The target was the CRISPR-associated protein Cse2 from Streptomyces, possibly a single domain of it.

Target sequence: MEAAAAPVQYVAWLGSLVHTHQYGKLADLRRPATADSPTHYEARAFAPTEDHRALYRQVGFLFARYHAGRVKPHYGYGNMGRAIRSIGYDGARGPANPGAERLMMRILPARQIPWRHLQHAIERIRAGETTPPSWAELITDLTRWTDRGRPAPEKWGDAFYSRGRTASPTVRTNGATK

Starting minibinder sequence: SEEQRIFFRLLEIFSDLEKLKDPKVVSKKLLAALKKLQKENGFSEETYKNALEMMKYLVEDFEEAQQ

The predicted pose of the binder on its target:
């Protein structure tokens, strides 16, 4: 099985828990301190290697947290930077929202996956009832978090700040900028 | 499973189509792609219905994110 397929397969299973109303299993995923539930064994079986089991467990937790009280699965869209950009309210979202910007500034430089800050981000996104990141893309990005060149954090930063940088009305500088 | 494989294909197709940044266009093209996959692969009616539902949820999140 191709490594790129594992995140999608796991997210399909996670979504099915919501779609088929398996709220007991979703509640199990929200219990991070115990792994004695059959649900945790089901979830970790999707990880392509043992090294990825903890990551899959943590993303399953984030997914289940987002879906607390929800009856429709949200498969998400884009990366976490795009999702965090939605935090806030009209006139003070994303980069214009000090809380959202502080959260990004804690996440982007982290050398290890910053699970606590990611949970805060998901809780803010859930509370604001906005679209979560693509869970499959999130898993892929997090498995590459420590890769040389830091492609995942940079991609998230680009998404979080991109609209402000490209909105100039008189200067379309795609070829002119350095 | 067959449903997971179809969902994977839908996500692949969606990732190409989202560059158009128009939910209505993306929805139409994704539906057309799913119908083509059904014709080529002969999914069961149950599998096709589930794939349509997954597609709807993908598009809904995309559309919401564009607001």
């Amino acid at each position: 099985m191709e490594a790129a397929a594992a995140p999608v397969q796991y997210v399909a299973w996670l979504g099915s828990l919501v779609h088929t109303h398996q709220y007991g299993k979703l509640a199990d995923l929200r219990r991070p301190a115990t792994a004695d539930s059959p649900t945790h064994y089901e979830a970790r079986a999707f990880a392509p290697t043992e090294d990825h089991r903890a990551l899959y467990r943590q993303v399953g937790f984030l997914f289940a947290r987002y879906h607390a009280g929800r009856v429709k699965p949200h498969y998400g869209y884009g990366n976490m930077g795009r999702a965090i950009r939605s935090i806030g309210y009209d006139g003070a979202r994303g980069p214009a929202n000090p809380g959202a910007e502080r959260l990004m500034m804690r996440i982007l430089p982290a050398r290890q996956i910053p699970w606590r800050h990611l949970q805060h981000a998901i809780e803010r996104i859930r509370a604001g009832e906005t679209t979560p990141p693509s869970w499959a893309e999130l898993i892929t990005d997090l498995t590459r978090w420590t890769d040389r060149g830091r492609p995942a954090p940079e991609k998230w930063g680009d998404a979080f700040y991109s609209r402000g940088r490209t909105a100039s009305p008189t200067v379309r500088t795609n070829g002119a900028t350095k | 499973s067959e449903e997971q494989r179809i969902f994977f294909r839908l996500l692949e197709i969606f990732s190409d189509l989202e560059k158009l940044k128009d939910p209505k266009v993306v929805s139409k093209k994704l539906l057309a792609a799913l119908k083509k996959l059904q014709k080529e692969n002969g999914f069961s009616e149950e599998t096709y219905k589930n794939a349509l539902e997954m597609m709807k949820y993908l598009v809904e999140d995309f559309e919401e994110a564009q607001q």

Every structure and outcome described here was a computational prediction, and none came from an experiment.

The first variant carried M54L, in the binder's third helix, where Met54 only grazed the target's Tyr75. The substitution was predicted to be neutral, and the starting sequence remained the working design. Leu54 rested against Tyr75, as did the binder's Leu58, while the backbone of its Asp61 lost a hydrogen bond to the target's Thr131. Either hydrophobic side chain appeared to suit this spot.

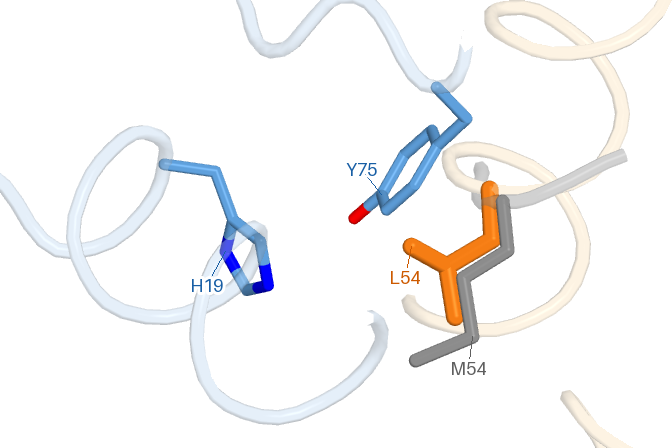
M54L near the target's His19 and Tyr75, with the old side chain in gray, the new one in orange and target residues in blue. Throughout, dashed lines are the polar contacts of just the one model drawn; a bond that most other predictions lack is treated as absent in the text.

L11A shortened a leucine in the first helix that packed against the target's Val8. The predicted effect was negative. Ala11 hardly reached Val8, and the hydrogen bonds from the binder's Glu18 to the target's Tyr77 and from the Asp61 backbone to Thr131 disappeared. A methyl group was probably too small to cover this hydrophobic part of the target helix.

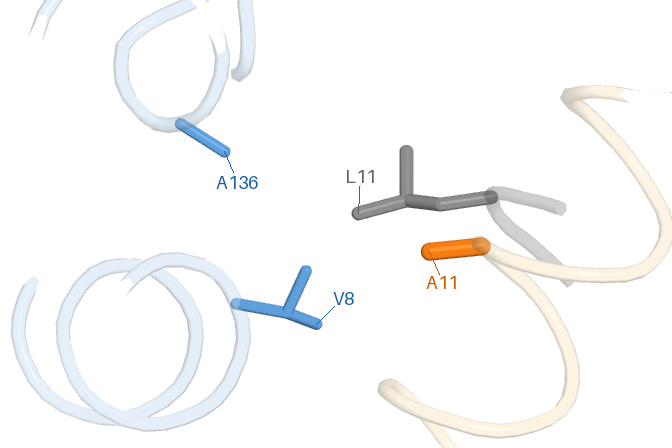
L11A with the target's Val8 and Ala136.

F8M replaced a first-helix phenylalanine that lay against the target's Ala5 and Val8. This variant ranked level with the working design and was not kept. Met8 touched Val8 and Gln9, the binder's Lys21 took over from Glu18 in hydrogen bonding to Tyr77, and the Asp61 backbone bond was again absent. Position 8 did not seem to need an aromatic ring.

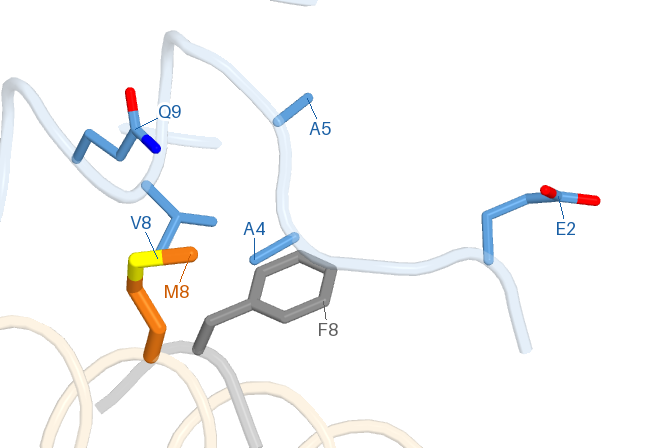
F8M with the target's Glu2, Ala4, Ala5, Val8 and Gln9.

Near the end of the third helix, A65L enlarged an alanine nestled among the target's Tyr77, Arg82 and Thr131. By the model, the variant was far less likely to bind. It could not be placed reliably on the target, so there were no new contacts to read. The space that held a methyl group probably had no room for leucine.

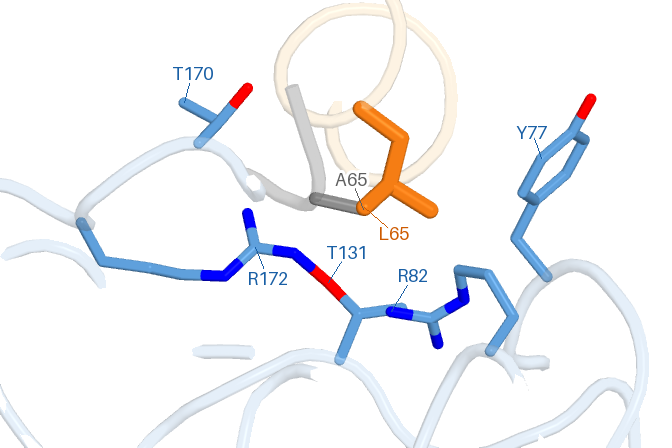
A65L with the target's Tyr77, Arg82 and Thr131.

E53D shortened a third-helix glutamate that made no consistent contact with the target. The substitution was expected to help, and the variant became the working design. Asp53 brushed the target's His19, and the shorter side chain may have held its carboxylate more favorably there, though so light a contact was thin evidence. The Asp61 backbone bond to Thr131 was lost here too, which suggested that it was dispensable.

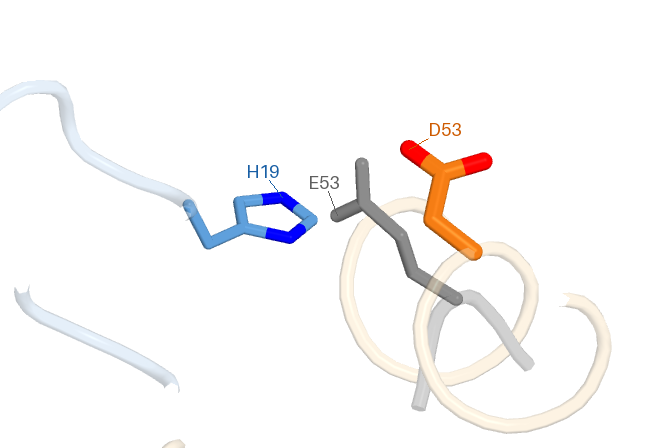
E53D beside the target's His19.

Q4I altered the start of the first helix, where Gln4 made a glancing contact with the target's Trp13. The ranking was essentially unchanged, and Gln4 stayed. Ile4 leaned on the target's Gln9 and Ala12, but this added packing at the edge of the interface brought no predicted benefit.

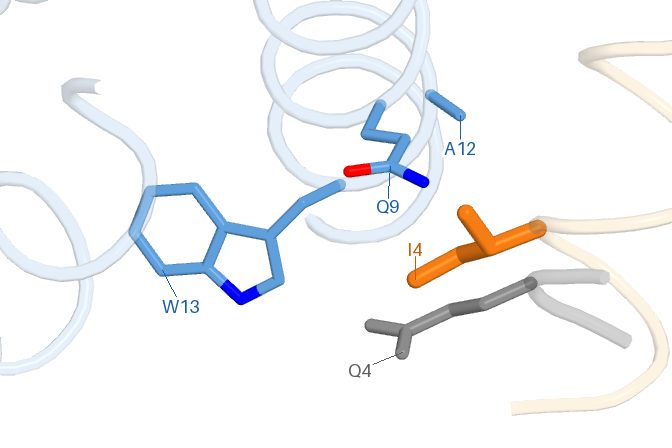
Q4I with the target's Gln9, Ala12 and Trp13.

D61E lengthened a third-helix aspartate that sat against the target's His74, Gly76 and Thr131 and hydrogen bonded to His74 and to the backbone of Tyr75 and Gly76. It was predicted to be strongly deleterious. No dependable binding arrangement emerged. Glutamate kept the charge, so the likely problem was geometry: an extra methylene would push the carboxylate out of register with the target loop, whose backbone could do little to adjust.

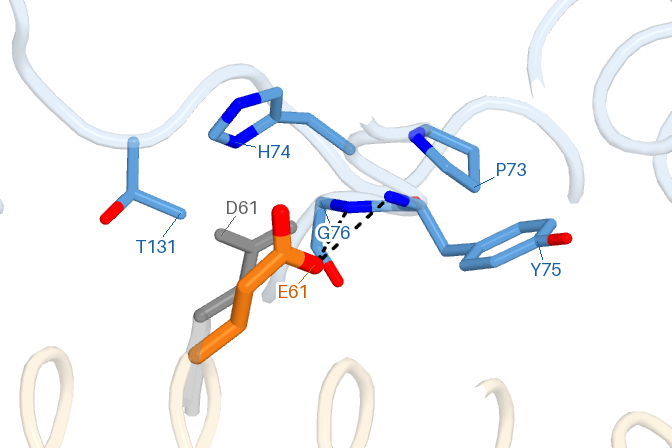
D61E with the target's Pro73 to Gly76 and Thr131.

Q67Y changed the binder's C-terminal residue, which lay beyond the third helix and had no lasting contact with the target. The variant ranked lower. Tyr67 found no stable partner either, and the contacts did not explain the drop.

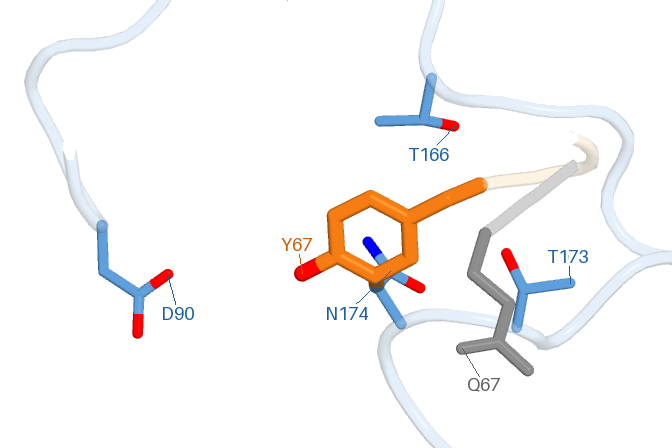
Q67Y with the target's Asp90, Thr166, Thr173 and Asn174.

N50I and D61N were made together in the third helix, where Asn50 lightly touched the target's His19 and Asp61 held its hydrogen bonds to the His74 to Gly76 loop. The pair was expected to hurt badly. The model found no convincing way to seat this binder. Asparagine would have traded a hydrogen-bond acceptor for a donor and removed the charge at position 61, while isoleucine would have removed the polar group at position 50. Either could have been responsible.

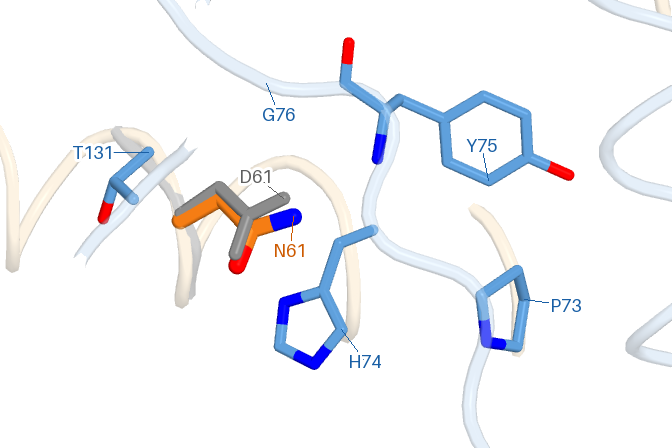
D61N with the target's Pro73 to Gly76 and Thr131, shown by overlaying the variant on the earlier design's pose.

E3K reversed the charge of a first-helix glutamate that did not regularly engage the target. Its predicted effect was negative. Lys3 also stayed clear of the target, leaving no direct explanation. One possibility was that a positive charge sat poorly at the N-terminal end of a helix, where acidic residues are generally favored.

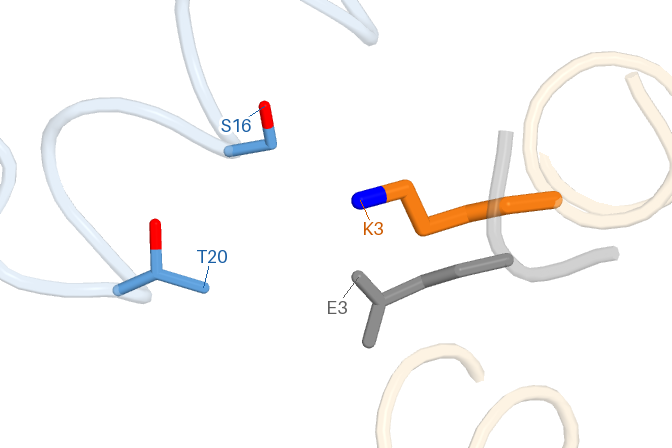
E3K with the target's Ser16 and Thr20.

N50D turned the asparagine at the margin of the target's His19 into an aspartate. This variant ranked far below the working design, even though Asp50 packed more closely against His19. The new carboxylate may have been repelled by the binder's own Asp53, one helical turn away, or been costly to shield from water. With Asp61 left intact, the result showed that position 50 was sensitive in its own right.

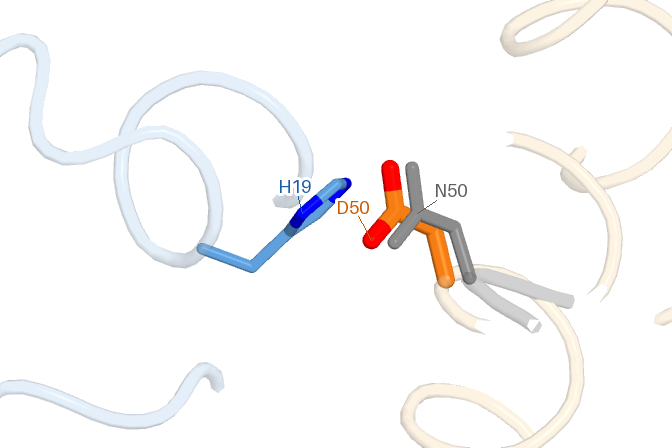
N50D beside the target's His19.

K24D reversed a charge in the second helix, at a lysine with no persistent target contact. The substitution was predicted to be beneficial and joined E53D in the working design. Asp24 did not touch the target either, but the binder's Phe7 gained packing against the target's Val11, and Lys21 formed a hydrogen bond to Tyr77. The benefit was presumably indirect, perhaps because aspartate stabilized the start of the second helix and helped position nearby residues.

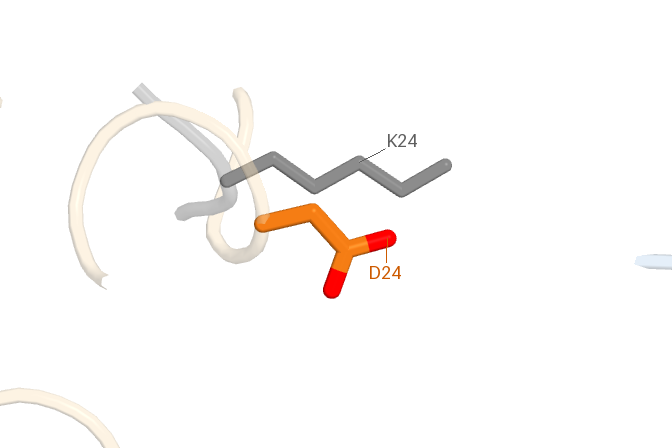
K24D, with no target residue near enough to be shown.

F7D put an aspartate in place of the first-helix phenylalanine that contacted the target's Val8, Val11, Ala12 and Tyr75. The model judged binding much less likely. Asp7 retained only Ala12, the binder's Gln4 came away from that residue, and its Glu64 lost a hydrogen bond to Thr131. The ring had bridged the target helix and the Tyr75 loop, and a short, charged side chain was probably a poor match for that nonpolar surface.

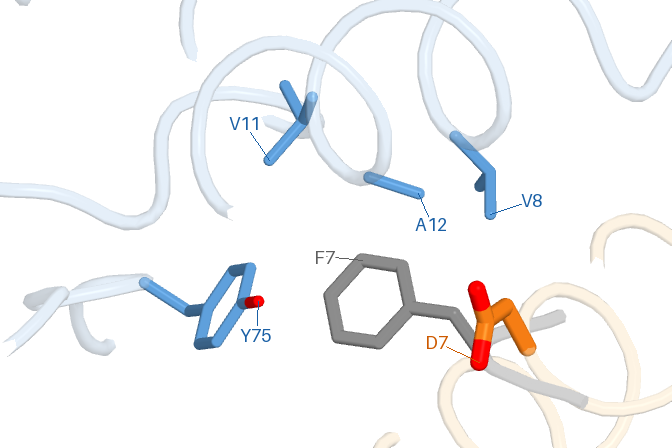
F7D with the target's Val8, Val11, Ala12 and Tyr75.

Farther along the first helix, F14T removed a phenylalanine that rested on the target's Tyr77. The predicted effect was strongly negative. Thr14 had no steady hold on the target. Loss of the packing between aromatic rings was the likely cause, and threonine's weaker preference for helices may have added to it.

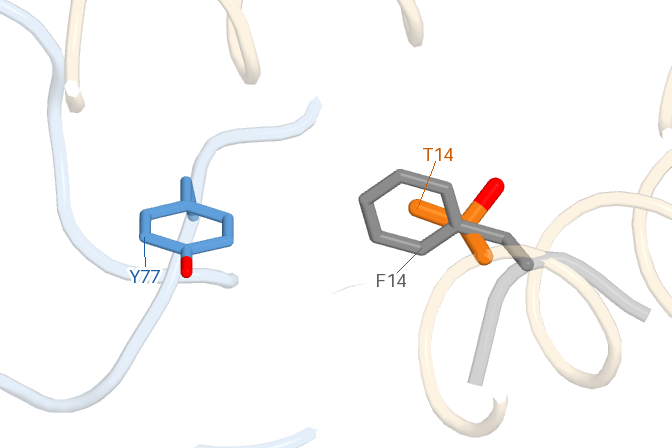
F14T beside the target's Tyr77.

R9S replaced a first-helix arginine that lay outside the interface. It was predicted to make little difference and was not carried forward. Ser9 likewise made no regular contact, consistent with a position where neither length nor charge mattered much.

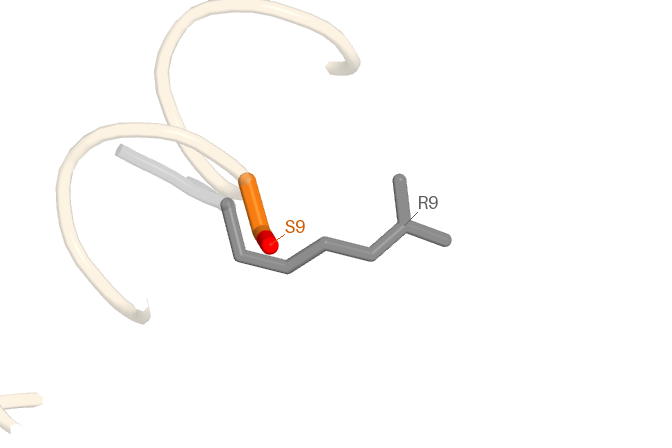
R9S, with no target residue in drawing range.

The next variant combined F8A, at the phenylalanine lying on the target's Ala5 and Val8, with E63R, at a third-helix glutamate that had no consistent target partner. It ranked higher, and both substitutions entered the working design. Ala8 still touched Val8, while Arg63 remained out of contact. The first helix shifted its packing: Leu11 gained the target's Val11 and Ala12, Gln4 moved from Ala12 to Trp13, and Phe7 left Val8 and Val11. A smaller residue at position 8 may have let the helix settle differently, but neither substitution was tested alone, so the gain could not be assigned to either.

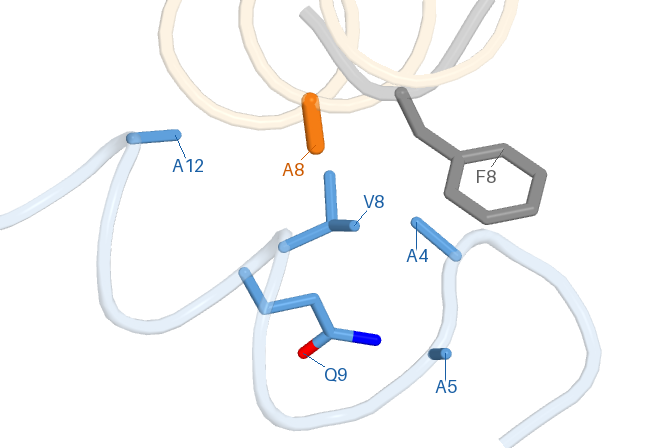
F8A with the target's Ala4, Ala5, Val8, Gln9 and Ala12.

F62R exchanged a third-helix phenylalanine that packed against the target's Tyr77 for arginine. The predicted effect was neutral, so Phe62 was retained. Arg62 also lay against Tyr77, while the binder's Gln4 lost its contact with Trp13. Arginine's long chain and flat guanidinium group can both pack on a tyrosine ring, which may have let it stand in for phenylalanine.

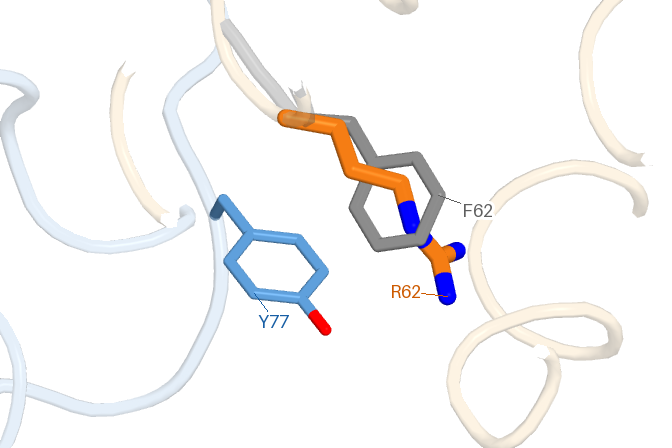
F62R beside the target's Tyr77.

The best design overall carried F8A, K24D, E53D and E63R. It ranked far above the starting design, and its interface was predicted with confidence.

Final sequence: SEEQRIFARLLEIFSDLEKLKDPDVVSKKLLAALKKLQKENGFSEETYKNALDMMKYLVEDFREAQQ

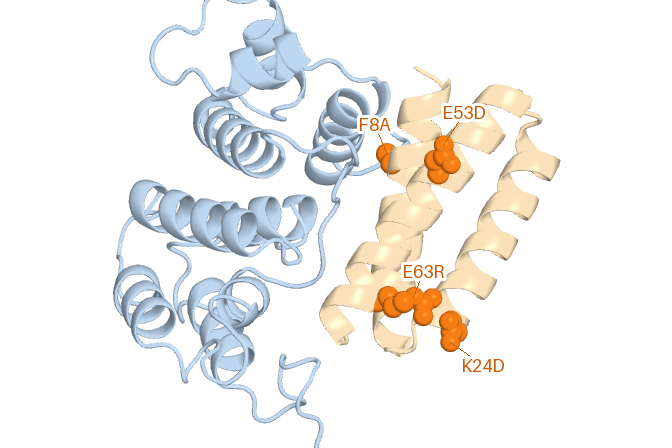
The final complex, with the target in pale blue, the binder in pale orange and the side chains that differ from the start as orange spheres.

Taken together, the predictions favored a binder that gripped the target's Lys72 to Tyr77 loop while covering the helical patch of Val8, Val11 and Ala12. At the loop, they favored aspartate at binder position 61 to hydrogen bond with His74 and the neighboring backbone, and a small alanine at 65 among Tyr77, Arg82 and Thr131. Tyr77 was covered by Phe62, for which arginine served about equally well, and Tyr75 by Met54, Leu58 and Tyr57, of which the last two were never varied. In the first helix, large hydrophobic residues were preferred at 7, 11 and 14, although Phe7 and Phe14 were no longer among the final model's main contacts. Position 8 did not require bulk. Near the target's His19, the preferred residues were a neutral Asn50, which hydrogen bonded to it in the final model, and Asp53.

The predictions argued against lengthening Asp61, enlarging Ala65, placing an acid at 7 or 50, and shrinking Leu11 or Phe14. Extra packing at 4 or 54 earned nothing. Positions without direct contacts still needed care, since the model favored aspartate at 24 and disfavored lysine at 3 and tyrosine at 67.